Designing an antibody against the sulfur carrier protein ThiS

The target is the sulfur carrier protein ThiS: MSIQANSTQATSTQTGSTQIRLNGDPHTLTAGHTVADLVEQLGLSGRRIAVEINEEIVPRSQHADTRLVDGDHVEVVHAIGGG

The starting antibody Fv, with VH and VL each numbered sequentially: VH: QVQLQQSGAELVKPGASVKLSCTPSGFSILGADIQWVKQRPEQGLEWIGRINPSKGIIKYDPKFQGKATITADTSSNTAYLQLSSLTSEDTAVYYCASGERVHARNRAMRYWGQGTTVTVSS VL: DIEMTQSPSSLGVSVGEKVTMSCKSSQNLLLSDININYLAWYQQKPGQSPKLLIYWASFRDSGVPDRFTGTGSGTDFTLTISSVKAEDLAVYYCQQYLTTPFTFGAGTKLELK

Modelled complex:
């Protein structure tokens, strides 16, 4: 039932979408979505990942409080094994 | 072979501006960050800022806001550092440096230019 | 801004001795999300550009001799040279690169007696 709430989510009178670059590719999100929402949408919750927005690291503790805005350059990468 | 070739030494007067260049060989600036570092003998290394030319994102140490302007020209594969309103405090060696971008975790400066000496003399 | 404090400011040593030097950050450099410390060590020999020795606190860059070892995590880091050679005369800088502005310590100068 993940789709049932998409049109009734807290969508404002705006378009209801946010346009970002995710790992270099165009990506569309619901307006007001946070980094935590993006990570969930990608199926990466609980995974060891690093997130950068506009070349700054956003630690996991900040994911829920960091909103994505139009034009953000977002990089989501997985941890690789240590050397 | 990876190298960062920097422009030659500058002798300039107080109040003038200077524009220093940094041209990588062996890689494109679109694939990396270019960072700038100042070194005066007494103060060691000071980070000025960085540019990601592919995204057009530039970061500065607030201390250099208004003093330094970092740009890049992707067609010539060259990054620039402009220093304005020069004073004796700007006399230093200026390095450009770069790491390759591999995941969001390794921005250590692996490649360094030879440095450009700027001397501000009255 | 994250302040980086290095100690001692200088060391005098003989060839063959073990050397340790300290770097402390005012904030935690461990990104626990991926378990990486954003701390680098650089060597700068007289008249030369800095050279990367250690990244991620403990990983030697390519071509760096194994006598150089980085250890530590979080806010406390150490660079160790297990048996100093004459060619190791240099200033050693630590740097955090977790968040901008990236910042260097003031350096530890290694001098031969």
């Amino acid at each position: 039932m993940s789709i049932q709430a998409n049109s009734t989510q807290a969508t404002s009178t705006q378009t209801g979408s946010t346009q970002i670059r995710l790992n270099g590719d165009p990506h569309t999100l619901t307006a007001g979505h946070t980094v935590a929402d993006l990570v969930e949408q990608l199926g990466l919750s609980g995974r060891r990942i690093a997130v950068e927005i506009n070349e700054e690291i956003v630690p996991r503790s900040q994911h829920a409080d960091t909103r994505l805005v139009d034009g953000d350059h977002v990089e989501v990468v997985h941890a690789i094994g240590g050397g | 072979q990876v190298q960062l070739q920097q422009s030659g030494a500058e002798l300039v007067k107080p109040g003038a501006s200077v524009k220093l260049s940094c041209t990588p060989s062996g890689f494109s600036i679109l694939g990396a960050d270019i960072q700038w570092v100042k070194q005066r003998p007494e103060q060691g290394l000071e980070w000025i800022g960085r540019i990601n030319p592919s995204k057009g994102i530039i970061k500065y140490d607030p201390k250099f806001q208004g003093k330094a302007t970092i740009t890049a020209d992707t067609s010539s594969n060259t990054a620039y550092l402009q220093l304005s309103s020069l004073t004796s405090e700007d006399t230093a060696v200026y390095y450009c440096a770069s790491g390759e971008r591999v995941h969001a975790r390794n921005r250590a400066m692996r490649y360094w230019g030879q440095g450009t000496t700027v001397t501000v003399s009255s | 801004d994250i302040e980086m404090t290095q100690s001692p400011s200088s060391l005098g040593v003989s060839v063959g001795e073990k050397v340790t030097m300290s770097c402390k950050s005012s904030q935690n450099l461990l990104l626990s999300d991926i378990n990486i410390n954003y701390l680098a060590w650089y060597q700068q020999k007289p008249g030369q550009s800095p050279k990367l020795l250690i990244y991620w606190a403990s990983f030697r860059d390519s071509g760096v001799p194994d006598r150089f070892t980085g250890t530590g995590s979080g806010t406390d880091f150490t660079l160790t040279i297990s048996s100093v050679k004459a060619e190791d005369l240099a200033v050693y800088y630590c740097q955090q690169y977790l968040t901008t502005p990236f910042t260097f310590g003031a350096g530890t100068k290694l001098e031969l007696k």

Every structure here is computed, and every verdict on binding comes from those models rather than from measurement.

Q: What happens with VH I57V and K59E plus VL D33N and L98M?

A: This variant is predicted to be very harmful, and no reliable complex emerges. In the parent, VH Ile57 rests against ThiS Asn54, Glu55 and His73, while VH Lys59 and VL Asp33 hydrogen-bond to the target backbone at Asn54 and Arg60, respectively. A glutamate near this acidic loop may be repelled, though any of the changes could be responsible.

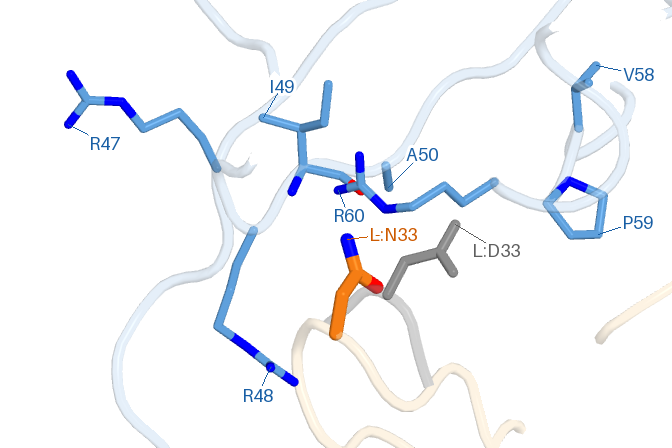
VL D33N on the parent's pose near ThiS Pro59 and Arg60, with the old side chain gray, the new one orange and the target blue. Dashes in these pictures mark polar contacts in a single prediction; the discussion ignores those that don't recur across predictions.

Q: How about VH I57L with VL L31E?

A: The pair is predicted to be severely harmful, leaving the binding mode uncertain. VL Leu31, in CDR-L1, normally covers ThiS Ile57 and Pro59, a greasy surface that probably suits a charge poorly.

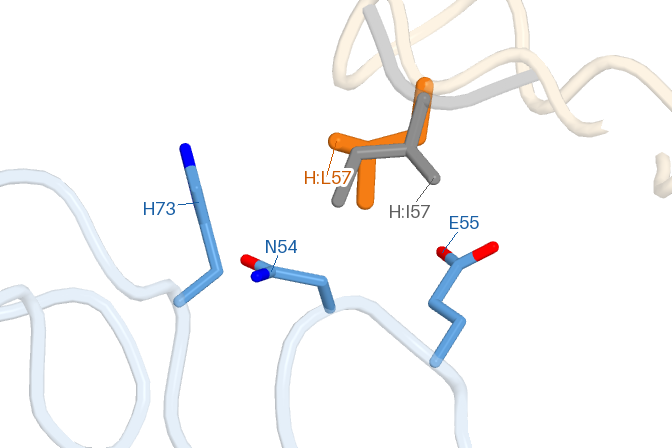
VH I57L beside ThiS Asn54, Glu55 and His73.

Q: And VH I57L with VL D33E?

A: This is predicted to be harmful. VH Leu57 keeps the isoleucine's contacts, hinting that VL L31E was the previous variant's bigger problem. VL Glu33 still holds ThiS Arg60 and adds a backbone hydrogen bond to Arg48. Despite other gains, VH Lys59 and Arg107 lose their bonds to the target backbone, which may explain the decline.

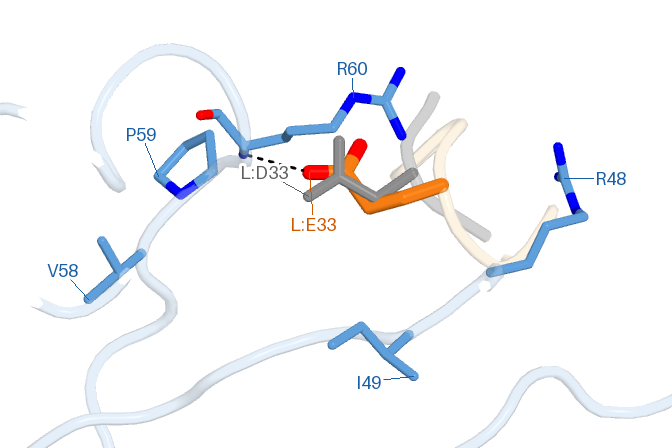
VL D33E near ThiS Arg48 and Arg60.

Q: What about VH K55P, I57V and R107H with VL D33F?

A: Together they are predicted to be very harmful, and the model cannot place the antibody convincingly. The changes remove side chains that form salt bridges, VH Lys55 with ThiS Glu55 and Glu75, and VH Arg107 with ThiS Glu52. Proline may also distort CDR-H2, but the causes cannot be separated.

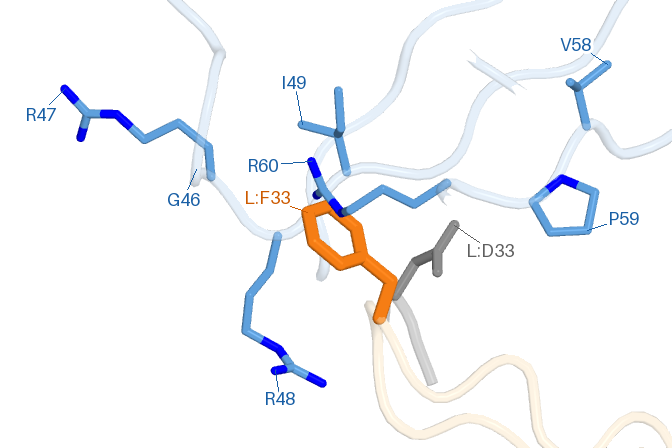
VL D33F on the parent's pose near ThiS Arg48 and Arg60.

Q: What do VH K55R, I57S and R101Y do alongside VL I34F?

A: They are predicted to be strongly harmful, with no dependable structure to inspect. Serine gives up the hydrophobic bulk of VH Ile57, and phenylalanine may crowd the spot where VL Ile34 meets ThiS Ile49, Ala50 and Ala79.

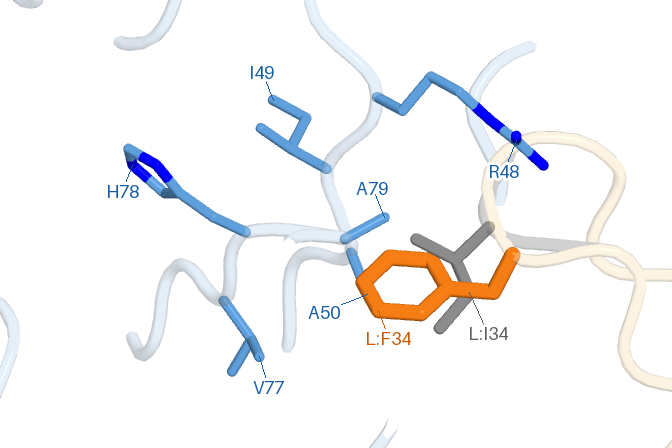
VL I34F beside ThiS Ile49, Ala50 and Ala79.

Q: How does CDR-L1 respond to VL L31G and N35L?

A: The result is predicted to be very harmful, and the docking becomes unreliable. VL Asn35 only grazes ThiS Arg48, so the likelier cause is glycine leaving ThiS Ile57 and Pro59 uncovered.

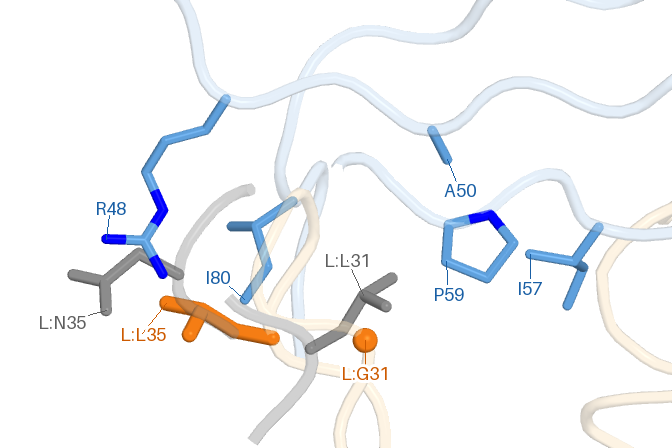
VL L31G and N35L with ThiS Arg48, Ile57 and Pro59.

Q: What follows from VH D33K, R101N and H103E with VL N35Q?

A: These changes are predicted to be harmless, roughly matching the parent, which stays. VH Lys33 replaces a like-charge encounter with ThiS Glu55 by a salt bridge, and the other positions contribute little contact before or after. The contacts do not explain why better charge pairing brings no gain.

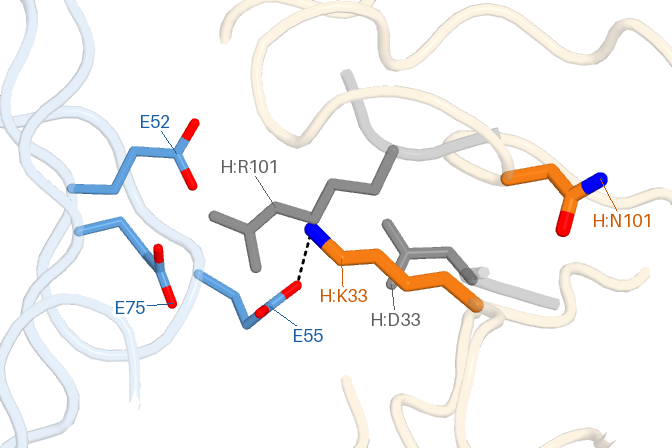
VH D33K and R101N near ThiS Glu52, Glu55 and Glu75.

Q: How do VH H103F and VL L31I fare?

A: The combination is predicted to be harmful. VH Phe103 finds no lasting partner, and VL Ile31 touches ThiS Ile57 but misses Pro59. The antibody shifts, and VH Arg50 loses its hydrogen bond to the backbone of ThiS Glu55, perhaps the more costly loss.

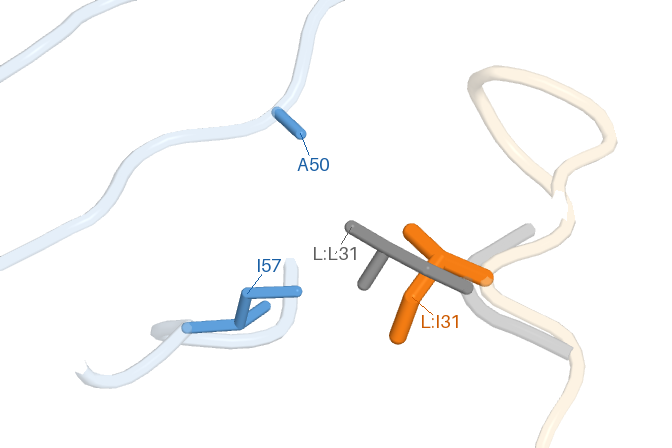
VL L31I near ThiS Ala50 and Ile57, with the parent laid onto the new pose.

Q: What about VH K55S with VL L31V?

A: This one is predicted to be harmless, and the parent is retained. VH Ser55 keeps contact with ThiS His73 but loses the lysine's salt bridges, while VL Val31 just brushes ThiS Ala50 and Ile57. A new salt bridge from VL Asp33 to ThiS Arg60 may compensate, although the previous variant gained it too.

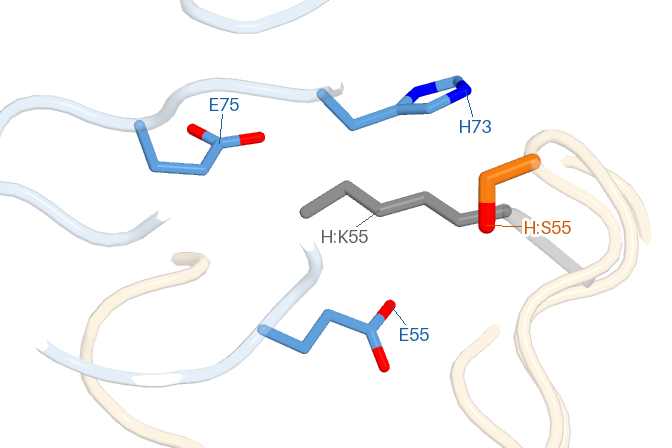
VH K55S near ThiS Glu55, His73 and Glu75.

Q: What happens in CDR-H2 with VH R50S and K59Y?

A: The pair is predicted to be very harmful, and no trustworthy arrangement is found. VH Arg50 grips ThiS Glu55 by both side chain and backbone, and VH Lys59 bonds to ThiS Asn54. Removing both positive charges plausibly unmoors this acidic loop.

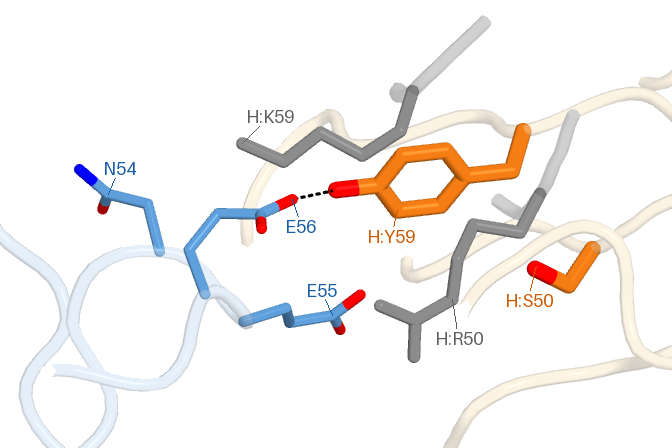
VH R50S and K59Y beside ThiS Asn54, Glu55 and Glu56.

Q: How about VH V102D, A104P and R107H in CDR-H3, plus VL L29V?

A: This variant is predicted to be helpful and becomes the parent. VH His107 gives up the arginine's salt bridge to ThiS Glu52, VH Pro104 lightly touches ThiS Val77, and VH Lys59 now leans against ThiS Glu55. The other changed residues make no persistent contact. Proline might steady the loop, but the contacts alone do not explain the gain.

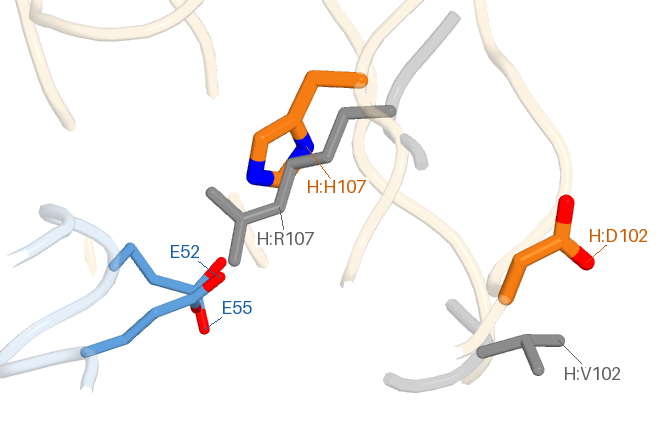
VH R107H and V102D near ThiS Glu52 and Glu55.

Q: What do VH G31D and R105I do to this parent?

A: They are predicted to be helpful, and both are carried forward. VH Arg105 had formed a salt bridge with ThiS Glu52, whereas isoleucine settles against ThiS Val77. VH Asp31 makes no stable contact. Hydrophobic cover may suit this strand better than a flexible charge, though neither change is tested alone.

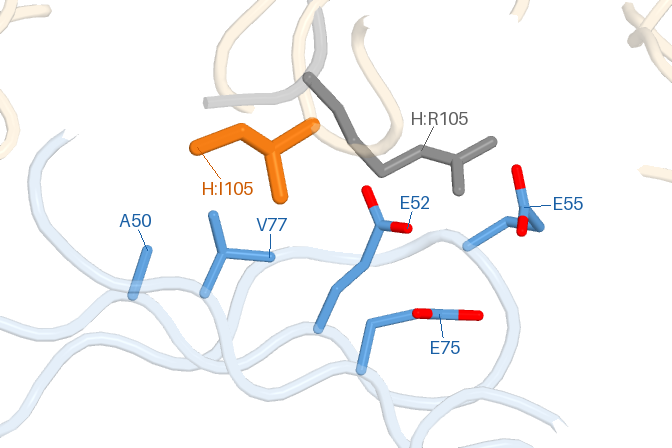
VH R105I near ThiS Glu52 and Val77.

Q: What about VH K55T with VL I34V?

A: The outcome is predicted to be harmful. VH Thr55 loses the salt bridges to ThiS Glu55 and Glu75, while VL Val34 keeps its hydrophobic partners and adds a backbone bond to ThiS Arg48. Since an earlier variant tolerated losing those bridges, a looser valine fit or reduced contact between VH Arg50 and ThiS Glu55 may contribute.

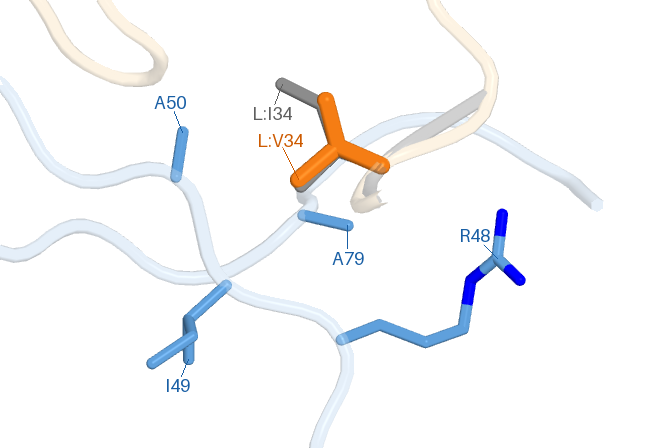
VL I34V with ThiS Arg48, Ile49, Ala50 and Ala79.

Q: How do VH D33T and H103N compare with the parent?

A: They are predicted to be harmless, and are not kept. VH Thr33 swaps a nearby like charge for a hydrogen bond to ThiS Glu55, while VH Asn103 stays disengaged. As with lysine at VH position 33, friendlier chemistry yields no clear benefit.

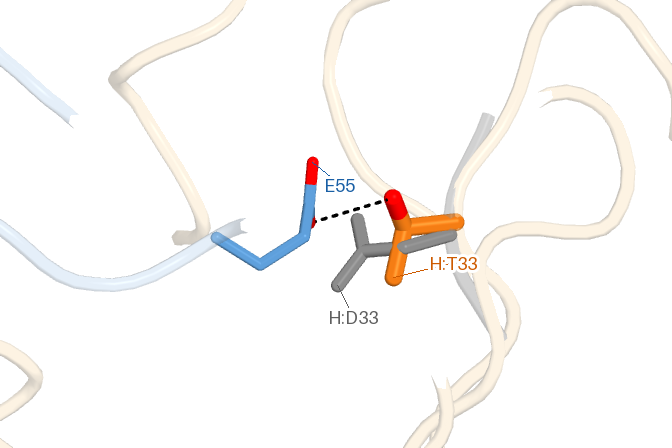
VH D33T beside ThiS Glu55.

Q: And VH D33T with VL Y38F?

A: This pairing is predicted to be helpful, making it the new parent. VH Thr33 only skims ThiS Glu55, VL Phe38 keeps the ring against ThiS Ile57, and VH Lys55 gains a backbone hydrogen bond to ThiS His73. Dropping a hydroxyl beside a hydrophobic residue may be the advantage, though Y38F is not isolated.

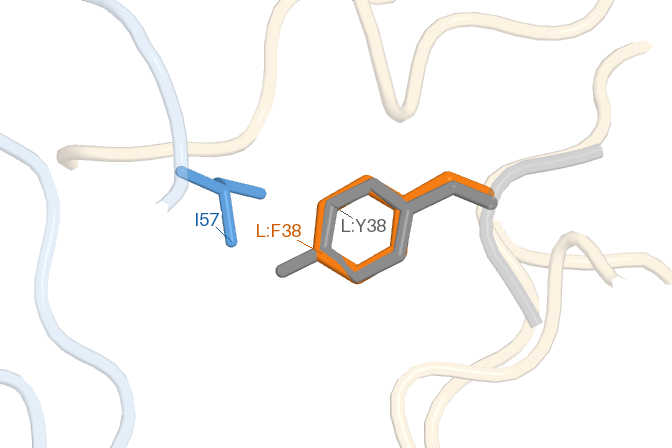
VL Y38F beside ThiS Ile57.

Q: What comes of VL L31D and F38T?

A: The variant is predicted to be severely harmful, with no credible complex. Both original side chains cover ThiS Ile57, and smaller polar replacements probably dismantle that hydrophobic contact.

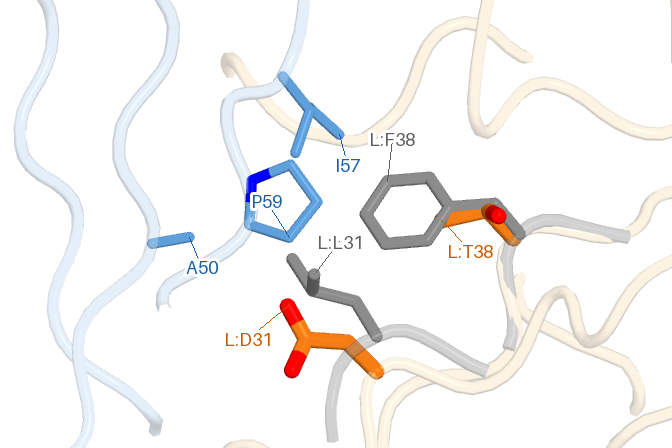
VL L31D and F38T on the parent's pose near ThiS Ala50, Ile57 and Pro59.

Q: What about VL I34L and L98G?

A: These are predicted to be very harmful. VL Leu34 retains its contacts and also reaches ThiS Arg48, but glycine in CDR-L3 nearly abandons ThiS Ile57, a plausible cause. VL Asp33 also loses packing against ThiS Arg60, as does VH Ile105 against ThiS Glu52.

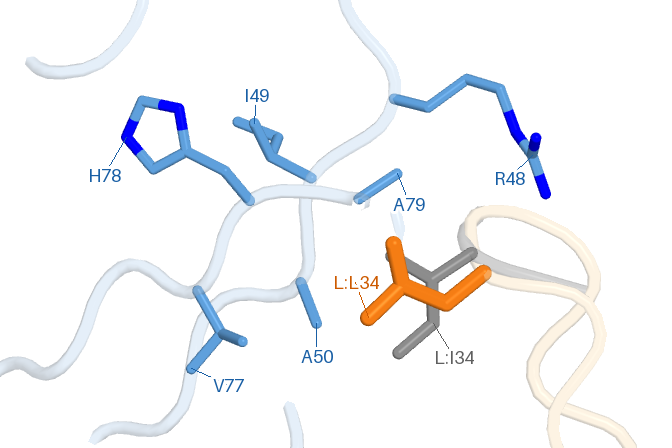
VL I34L among ThiS Arg48, Ile49, Ala50 and Ala79.

Q: How do VH T33Y and VL F38Y fare?

A: The pair is predicted to be strongly harmful. VL Tyr38 still meets ThiS Ile57, and VH Tyr33 presses against ThiS Glu55. VH Arg50 loses its salt bridge to that glutamate, and VH Lys55 and His107 lose hydrogen bonds. Earlier parents accommodated VL Tyr38, so crowding by VH Tyr33 seems the likelier cause.

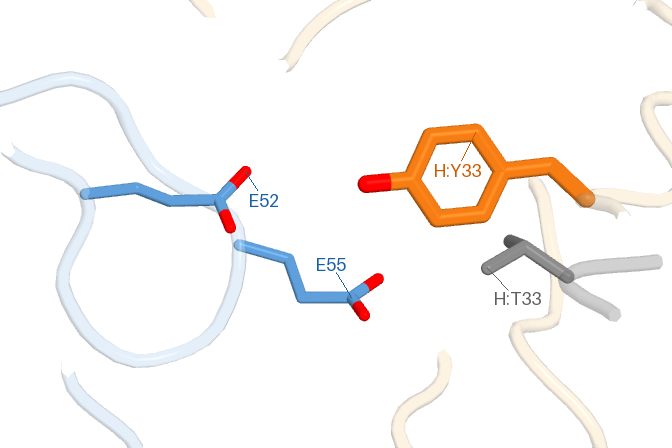
VH T33Y near ThiS Glu52 and Glu55.

The best design carries VH G31D, D33T, V102D, A104P, R105I and R107H with VL L29V and Y38F. It is predicted to bind far better than the start, with a confidently modelled interface.

Its sequence is: VH: QVQLQQSGAELVKPGASVKLSCTPSGFSILDATIQWVKQRPEQGLEWIGRINPSKGIIKYDPKFQGKATITADTSSNTAYLQLSSLTSEDTAVYYCASGERDHPINHAMRYWGQGTTVTVSS VL: DIEMTQSPSSLGVSVGEKVTMSCKSSQNVLLSDININFLAWYQQKPGQSPKLLIYWASFRDSGVPDRFTGTGSGTDFTLTISSVKAEDLAVYYCQQYLTTPFTFGAGTKLELK

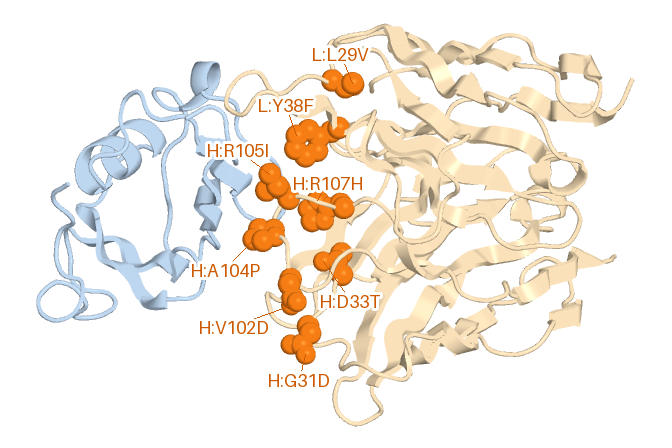
The final complex, with ThiS pale blue, the antibody pale orange and side chains that differ from the start as orange spheres.

So what does ThiS want? The predictions favor positive and hydrogen-bonding side chains around its Asn54, Glu55 and Glu56 loop, supplied by VH Arg50, Asn52, Lys55 and Lys59 and VL Thr100, with VH Ile57 adding packing. VH Lys55 appears more negotiable than the Arg50 and Lys59 pair. In CDR-H3, they favor VH Pro104 and Ile105 against ThiS Val77, with VH His107 hydrogen-bonding to ThiS Glu52.

On the light chain, the models favor hydrophobic VL Leu31, Phe38 and Leu98 around ThiS Ile57, VL Ile34 against ThiS Ile49, Ala50 and Ala79, and VL Asp33 at ThiS Arg60. They argue against charges or glycine around ThiS Ile57, stripping positive charge from CDR-H2, and a bulky ring at VH position 33. These lessons come from combined changes, so each remains an inference.